# Mutating a minibinder against a ribosomal-protein-alanine N-acetyltransferase

An aspartate, carrying a negative charge in the midst of aromatic and aliphatic side chains, stands out in the binding site of this target, a ribosomal-protein-alanine N-acetyltransferase from Rhodobacterales. The binder is a 64-residue miniprotein, and each mutant is built on the running best and compared with it. All structures and binding outcomes here are computed, and none is measured.

Target sequence: MTVSPNHRIETARLTLRPPTLADVDALFAIFGNKQAMRYWSTAPHANKTNTHKMVARWVARSADSIATYGQPLYLVFERTDSIIGCGGFVAGDETGFILRPDHWGKGYGTEAMRALIPVIFERTGLPQLTADVDPRNAASCALLAKLGFHETHRAKNTFCIDGEWADSVYFALKRP

Starting binder: MLDYRYQLIENEFTIKDNHRAIAIYDFDKGEVIHNKSDFSDEEVKKIAKEYVASGNYVGFTPRF

A model of the two together, with the target as the first chain:
């Protein structure tokens, strides 16, 4: 797996790349989508202003990640000319990802995270990575198991999204 | 002593006790939208504003 000078990671079908503010419209199609956001950490974005704020913060954090680790570690997942999702590592030891619903069930999440996880371990030196998943999200739980993560513990009422309480199941992956 | 953790994800500030969200302040609405903590709503709002002002936050916590 090779990281290019412009911080791109190529997989069989995807380019994983840093975000730019030009991505706001395409990312709003995901972060404004109720199905995509069903088990996320916030409510779906009501408008592009919310997505613009998120992307601006993410761009700034990518610059910080380059300064700290030499590589941004939370990346846009791009297929051909289309943004299909994003994911990786932001802080602590936590990982996550989100995909556009019309690209679910095609192995893209597995492909992206298999390429990205070794880079995260190499750059951060972390002894493990973790993930926080809604226990109702069977697809994400299955994907984490496929990636070699194991369940560590559960907690109730970890998020409240539009008045609806959600729980967490936590997973960990030890560095090889 | 209480083992609170503070979290800011986009515009939502949360006080967590052993992972459980016990108080939530919404910066977009300007209101406390949940409070089962020992803090008053006014105290939660003050803590949220001080947390943002400190700059000691991640502000982005994706789920899997």
């Amino acid at each position: 797996m090779t990281v290019s000078p412009n911080h791109r990671i190529e997989t069989a079908r995807l380019t994983l790349r840093p975000p730019t503010l030009a991505d706001v419209d395409a990312l709003f199609a995901i972060f404004g989508n109720k199905q995509a956001m069903r088990y996320w950490s916030t409510a779906p974005h009501a408008n592009k202003t919310n997505t613009h704020k998120m992307v601006a913060r993410w761009v700034a954090r990518s610059a910080d990640s380059i300064a700290t680790y030499g590589q941004p570690l939370y990346l846009v997942f791009e297929r051909t000319d289309s943004i299909i999702g994003c994911g990786g590592f932001v802080a602590g030891d936590e990982t996550g990802f989100i995909l556009r619903p019309d690209h679910w069930g095609k192995g893209y999440g597995t492909e992206a995270m298999r390429a990205l996880i070794p880079v995260i371990f190499e750059r951060t030196g972390l002894p493990q990575l973790t993930a926080d998943v809604d226990p109702r999200n069977a697809a994400s739980c299955a994907l984490l198991a496929k990636l070699g993560f194991h369940e560590t513990h559960r907690a109730k009422n970890t998020f409240c999204i539009d008045g609806e309480w959600a729980d967490s199941v936590y997973f960990a992956l030890k560095r090889p | 002593m209480l083992d609170y953790r503070y979290q800011l994800i986009e515009n939502e500030f949360t006080i967590k006790d052993n992972h459980r969200a016990i108080a939530i302040y919404d910066f977009d609405k300007g209101e406390v939208i949940h409070n089962k903590s020992d803090f008053s709503d006014e105290e939660v709002k003050k803590i949220a504003k001080e947390y943002v002002a400190s700059g000691n936050y991640v502000g982005f916590t994706p789920r899997f």

## 1. Lys16→Phe

Against the target, the Lys16→Phe form is predicted to perform far worse than the running best, the starting binder. Lys16, on the binder's second strand, hydrogen-bonds to the backbone of target Thr158. A phenyl ring cannot donate that bond, which may explain why the mutant finds no reliable binding mode.

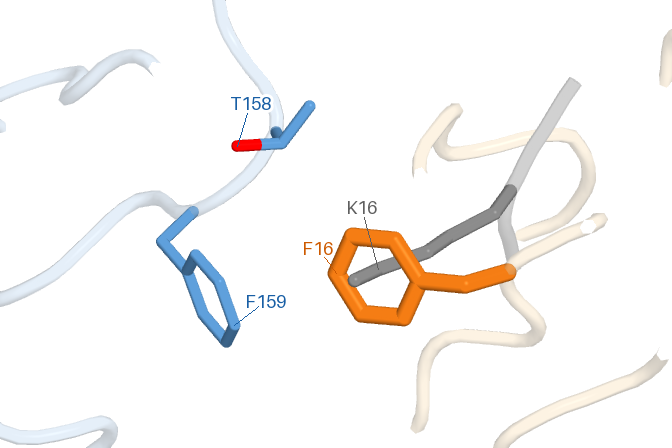
Lys16→Phe near target Thr158 and Phe159, with the old side chain gray, the new one orange and target residues blue. Throughout, dashed lines are the polar contacts of just the one model drawn; some don't hold up in repeat predictions, and the text doesn't count them.

## 2. Arg20→Gln

Bottom line on Arg20→Gln: predicted binding is essentially unaffected. On the third strand, the arginine only grazes target Lys156 and Asn157. Glutamine gains a hydrogen bond to the Lys156 backbone, with no evident benefit, so Arg20 stays.

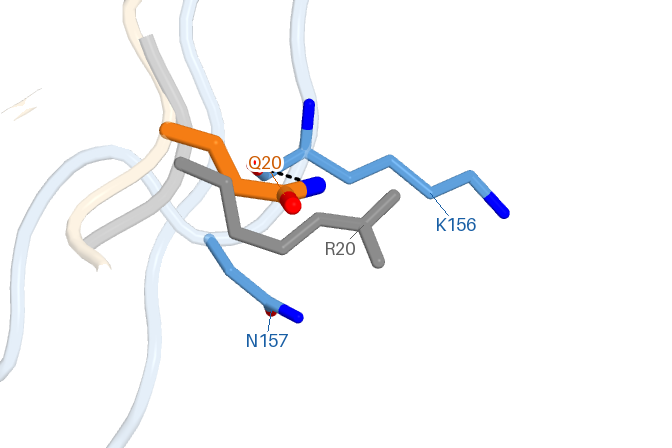
Arg20→Gln beside target Lys156 and Asn157.

## 3. Pro62→Leu

The computed binding verdict for Pro62→Leu is steady. In the binder's C-terminal tail, proline rests against target Trp40, Tyr74, Val90 and Gly96. Leucine retains only Tyr74 and Val90, suggesting that this hydrophobic spot allows some variation in shape. Proline stays.

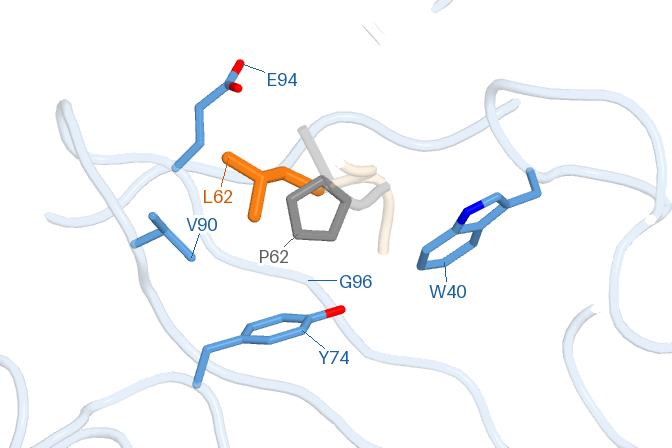
Pro62→Leu among target Trp40, Tyr74, Val90, Glu94 and Gly96.

## 4. Arg63→Tyr

Once Arg63→Tyr is made, the modelled interaction is severely undermined. This tail arginine forms a salt bridge with target Asp132 and hydrogen-bonds to Ser168 and the backbones of Val133 and Asp167. Tyrosine is uncharged and less flexible, probably a poor match for this acidic site, and no dependable complex emerges.

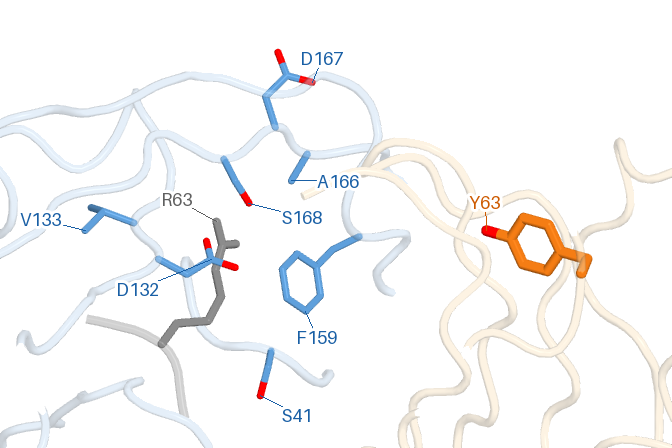
Arg63→Tyr laid onto the earlier design's pose, with target Ser41, Asp132, Phe159 and Asp167 among the residues shown.

## 5. Thr61→Tyr

The short version for Thr61→Tyr: far better predicted binding. The tail threonine offers just a backbone hydrogen bond to target Ser41. Tyrosine keeps it, lies against target Ser41, Glu94, Asp132 and Phe159, and hydrogen-bonds to Glu94 and Asp132. The gain plausibly comes from a ring that covers more surface while carrying a hydroxyl out to the carboxylates. This mutant becomes the running best.

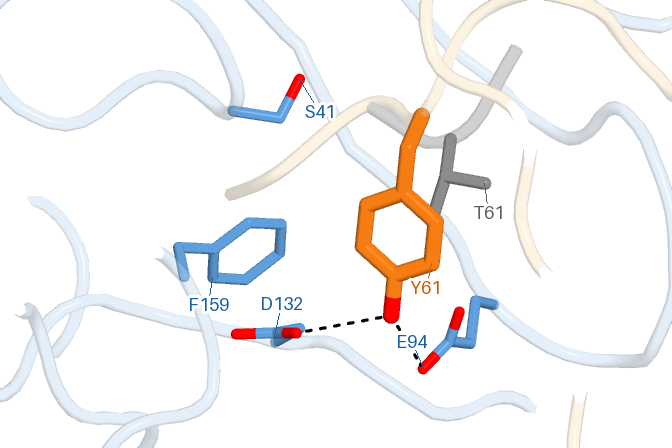
Thr61→Tyr with target Ser41, Glu94, Asp132 and Phe159.

## 6. Ile9→Ser and Arg63→Lys

Predicted affinity after Ile9→Ser and Arg63→Lys stands far below that of the running best, and the binder's placement is uncertain. Ile9, on the first strand, contacts target Ser41, Thr42 and Phe159, and serine offers much less nonpolar surface. Lysine keeps the charge at 63 but has fewer hydrogen-bond donors. This mutant cannot separate the two effects.

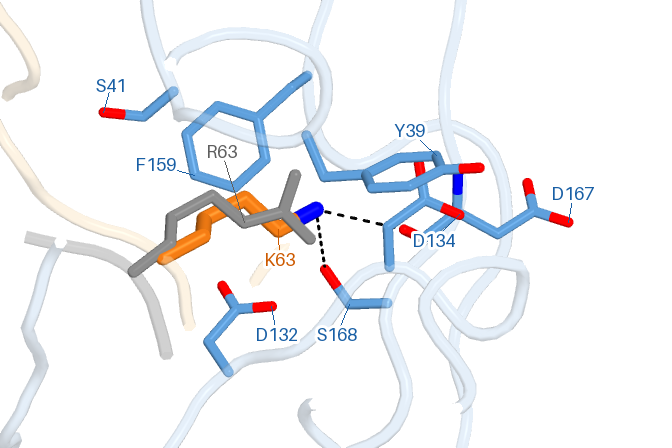
Arg63→Lys near target Asp132, Asp134, Phe159 and Asp167.

## 7. Phe60→Asp

Against the target, the Phe60→Asp form is expected to perform far worse than the running best. The tail phenylalanine nestles against target Met54, Trp58, Tyr74 and Val90. Aspartate would put a charge on this hydrophobic patch, a likely reason that no convincing complex forms.

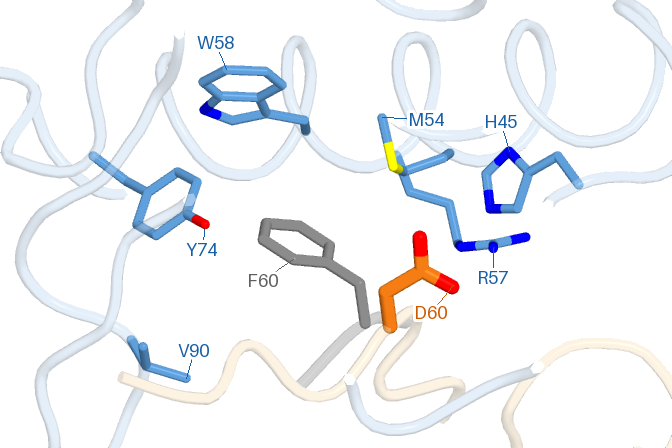
Phe60→Asp near target Met54, Trp58, Tyr74 and Val90.

## 8. Gln7→Tyr

Bottom line on Gln7→Tyr: much poorer computed binding. The first-strand glutamine brushes target Phe159, and tyrosine brushes target Glu94 instead. Elsewhere, binder Tyr57 loses its backbone hydrogen bond to target Arg57, and binder Phe60 loses touch with target Val90. The larger ring may shift the tail, though the local contacts do not show how.

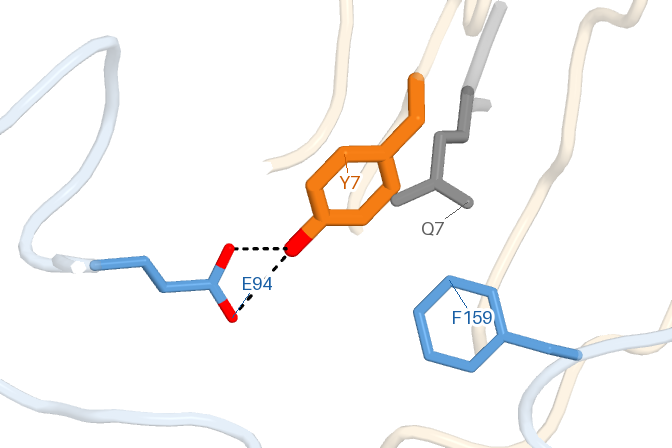
Gln7→Tyr beside target Glu94 and Phe159.

## 9. Ile9→Ser and Tyr61→Ser

With Ile9→Ser and Tyr61→Ser in the binder, the predicted verdict is greatly worsened binding, with no settled orientation. Both original side chains touch target Ser41 and Phe159, so shrinking them probably leaves that surface uncovered. Serine at 61 also seems too short to bridge target Glu94 and Asp132. Each mutation's share is unknown.

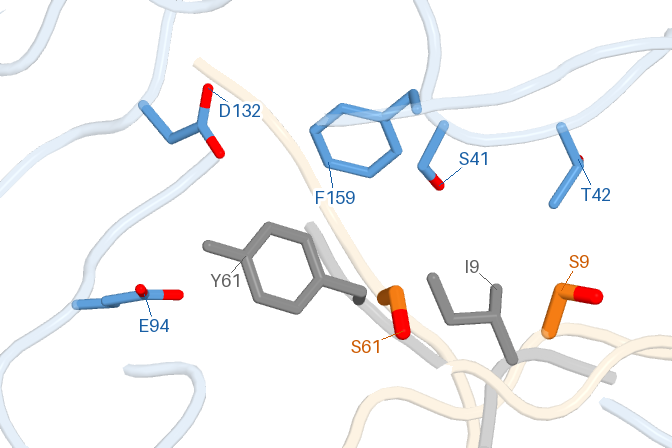
Tyr61→Ser and Ile9→Ser with target Ser41, Thr42, Glu94, Asp132 and Phe159.

## 10. Arg63→Val and Phe64→Tyr

Once Arg63→Val and Phe64→Tyr are made, the predicted interaction is badly undermined and its geometry unreliable. Valine cannot form the salt bridge to target Asp132. Phe64, the binder's last residue, fills a pocket lined by target Phe97, Met113, Ala131, Leu143, Leu144 and Leu147, where an added hydroxyl may fit poorly. Either mutation could be responsible.

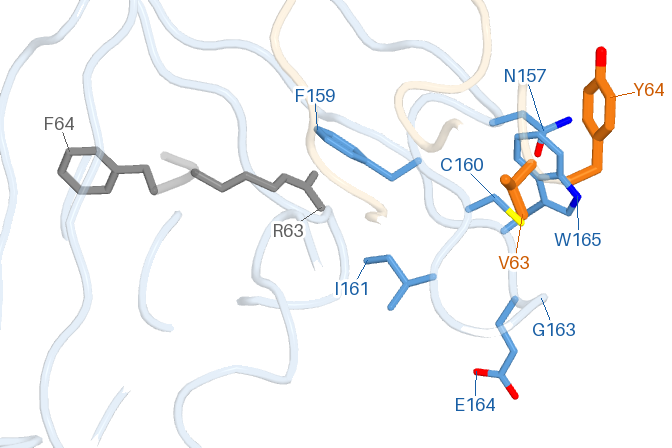
Phe64→Tyr and Arg63→Val laid onto the earlier design's pose, with target Asn157, Phe159, Cys160 and Trp165 among the residues shown.

## 11. Phe64→Glu

The short version for Phe64→Glu: much worse predicted binding, without a trustworthy docked structure. Glutamate could in principle keep the backbone hydrogen bonds to target Asp132 and Ser140. However, it trades the pocket-filling ring for a carboxylate, and burying that charge among leucines is probably costly.

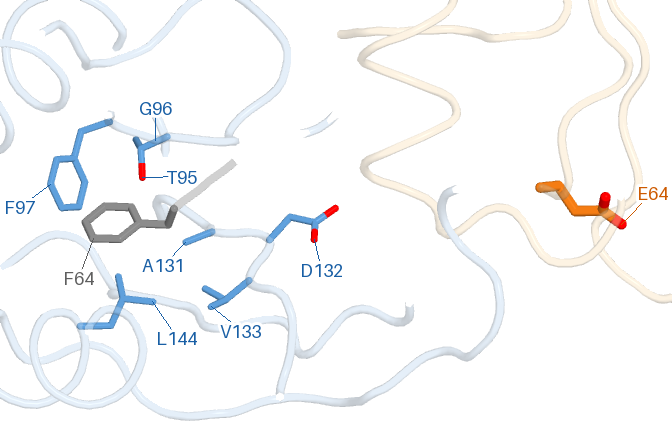
Phe64→Glu laid onto the earlier design's pose, near target Phe97, Ala131, Asp132 and Leu144.

## 12. Glu10→Phe

Computed affinity after Glu10→Phe stands far below that of the running best. Glu10, in the loop after the first strand, leans on target Thr42 and His45 and hydrogen-bonds to the histidine. Phenylalanine adds bulk and removes the acceptor, either of which could explain the lack of a well-defined complex.

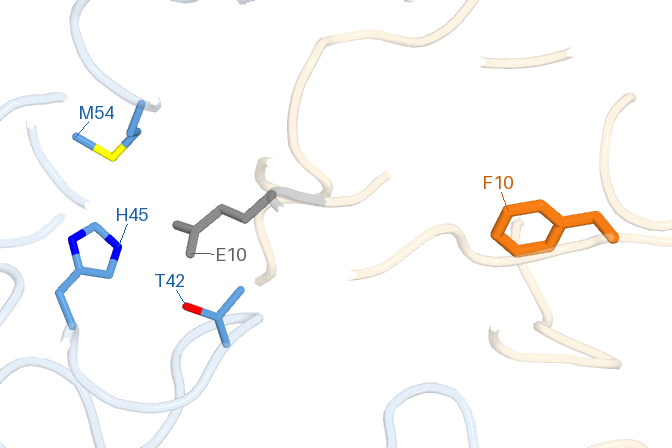
Glu10→Phe laid onto the earlier design's pose, beside target Thr42, His45 and Met54.

## 13. Tyr57→Phe and Phe60→Asp

Against the target, the form with Tyr57→Phe and Phe60→Asp is predicted to perform far worse than the running best, and it does not dock convincingly. Binder Tyr57, in the tail, meets target Arg57 through close contact and a backbone hydrogen bond, both of which phenylalanine could plausibly keep. Phe60→Asp is already damaging alone, so little can be learned about position 57.

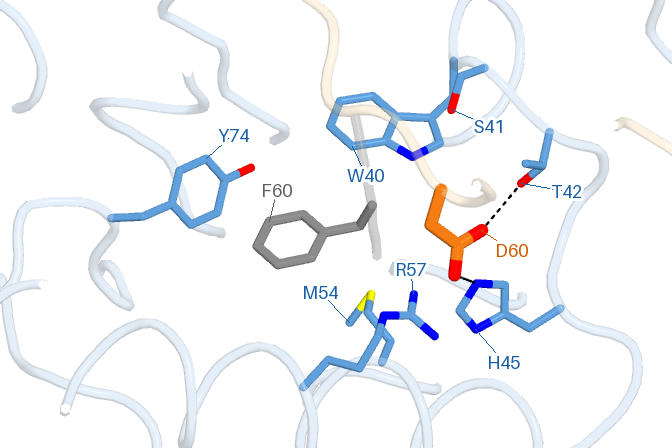
Phe60→Asp near target Trp40, Met54, Arg57 and Tyr74.

## 14. Gly55→Ser

Bottom line on Gly55→Ser: far poorer modelled binding, with no clear placement on the target. This loop glycine scarcely reaches target Arg57, so contacts do not explain the loss. It may allow a backbone turn into the tail that serine adopts less easily.

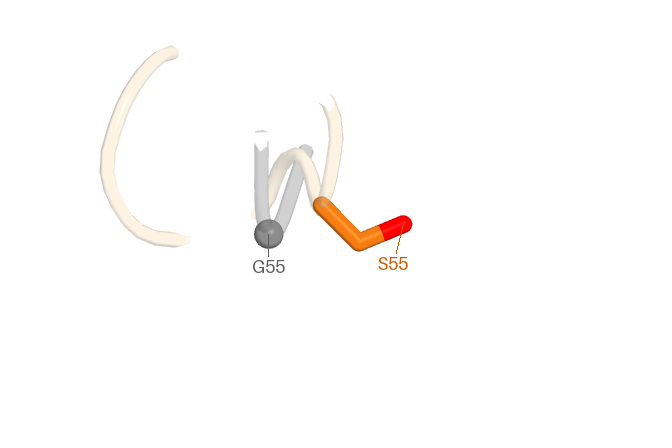
Gly55→Ser laid onto the earlier design's pose, with no target residue close enough to be drawn.

## 15. Ala21→Val and Arg63→Lys

The predicted verdict for Ala21→Val with Arg63→Lys is improved binding. On the third strand, valine keeps alanine's backbone pairing with target Asn157 and its contact with Trp165, and adds contact with Thr158. Lysine keeps the backbone bond to target Phe97 and lies along Trp40, Ser41, Asp132, Val133 and Phe159, but loses arginine's salt bridge and side-chain hydrogen bonds.

Neither mutation can be credited alone. Lysine is evidently tolerated here, however, which points toward Ile9→Ser as the likelier problem in mutant 6. Both mutations join Tyr61 in the new running best.

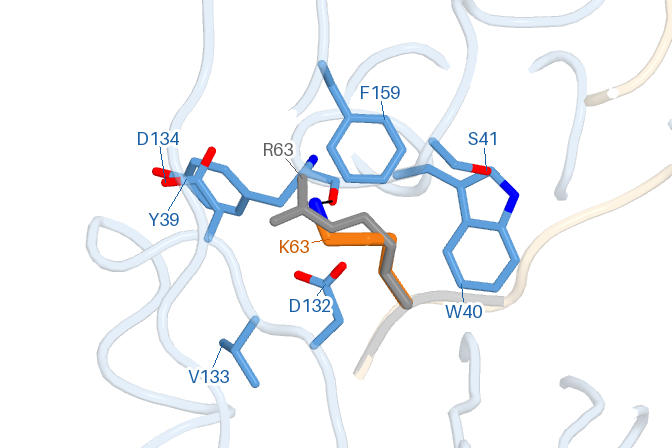
Arg63→Lys among target Trp40, Ser41, Asp132, Val133 and Phe159.

## 16. Gln7→Tyr and His34→Tyr

Once Gln7→Tyr and His34→Tyr are made, the computed interaction is sharply weakened. Position 34, on the fourth strand, touches target Trp165 with either ring, and position 7 makes no lasting contact with either side chain. Binder Ile9, though, loses target Ser41 and Phe159. Given mutant 8, an indirect disturbance by Tyr7 seems likely, although Tyr34 may contribute.

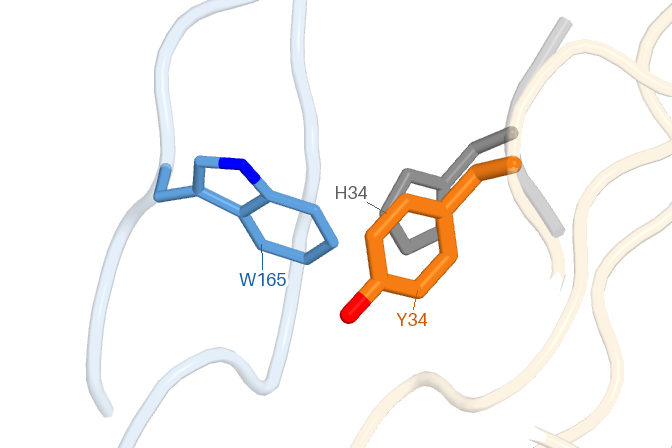
His34→Tyr beside target Trp165.

## 17. Gly59→Ser and Phe60→Asp

The short version for Gly59→Ser with Phe60→Asp: far worse expected binding, and no credible bound arrangement. Gly59 only skims target Arg57, while Phe60 now contacts target Arg57 and Arg61 as well as its hydrophobic patch. Those nearby positive charges apparently do not rescue aspartate, and the serine's own effect remains unknown.

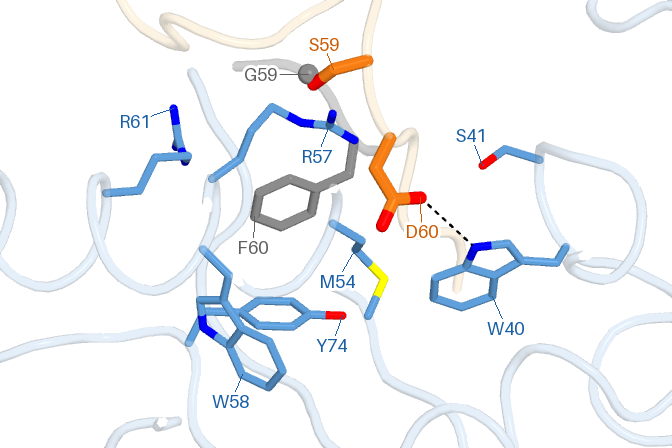
Phe60→Asp and Gly59→Ser near target Met54, Arg57, Trp58, Arg61 and Tyr74.

## The best design

Mutant 15 is the overall best, carrying Ala21→Val, Thr61→Tyr and Arg63→Lys. Its interface is modelled with confidence, and its predicted binding is far better than the starting binder's.

Final binder: MLDYRYQLIENEFTIKDNHRVIAIYDFDKGEVIHNKSDFSDEEVKKIAKEYVASGNYVGFYPKF

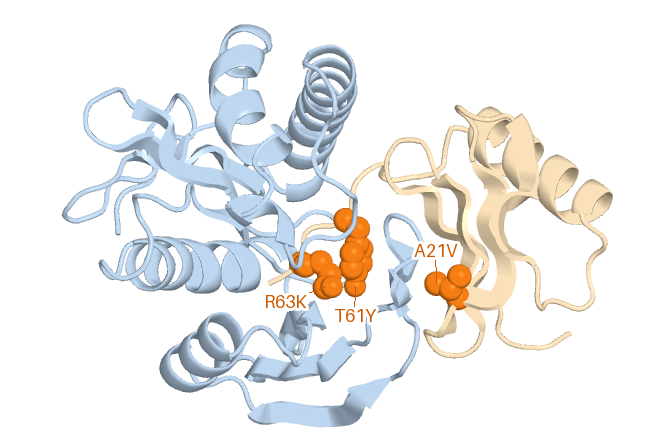
The whole final complex, with the target pale blue, the binder pale orange and the side chains that differ from the start as orange spheres.

## What this target wants

The predictions favor an interface carried by the binder's tail: phenylalanine at 60 on the patch around target Trp58, phenylalanine at 64 in the leucine-lined pocket, and tyrosine at 61 reaching target Glu94 and Asp132. Position 62 accepts proline or leucine. Position 63 appears to suit a long, positive side chain, either arginine or, alongside Val21, lysine.

Beyond the tail, they favor keeping the hydrogen bonds of Glu10 and Lys16, and probably the nonpolar bulk of Ile9 and a small hydrophobic residue at 21 against target Trp165. They disfavor acids at 60 or 64, phenylalanine at 10 or 16, and tyrosine at 63. They also argue against tyrosine at 7 and serine at 55, even though those positions hardly meet the target.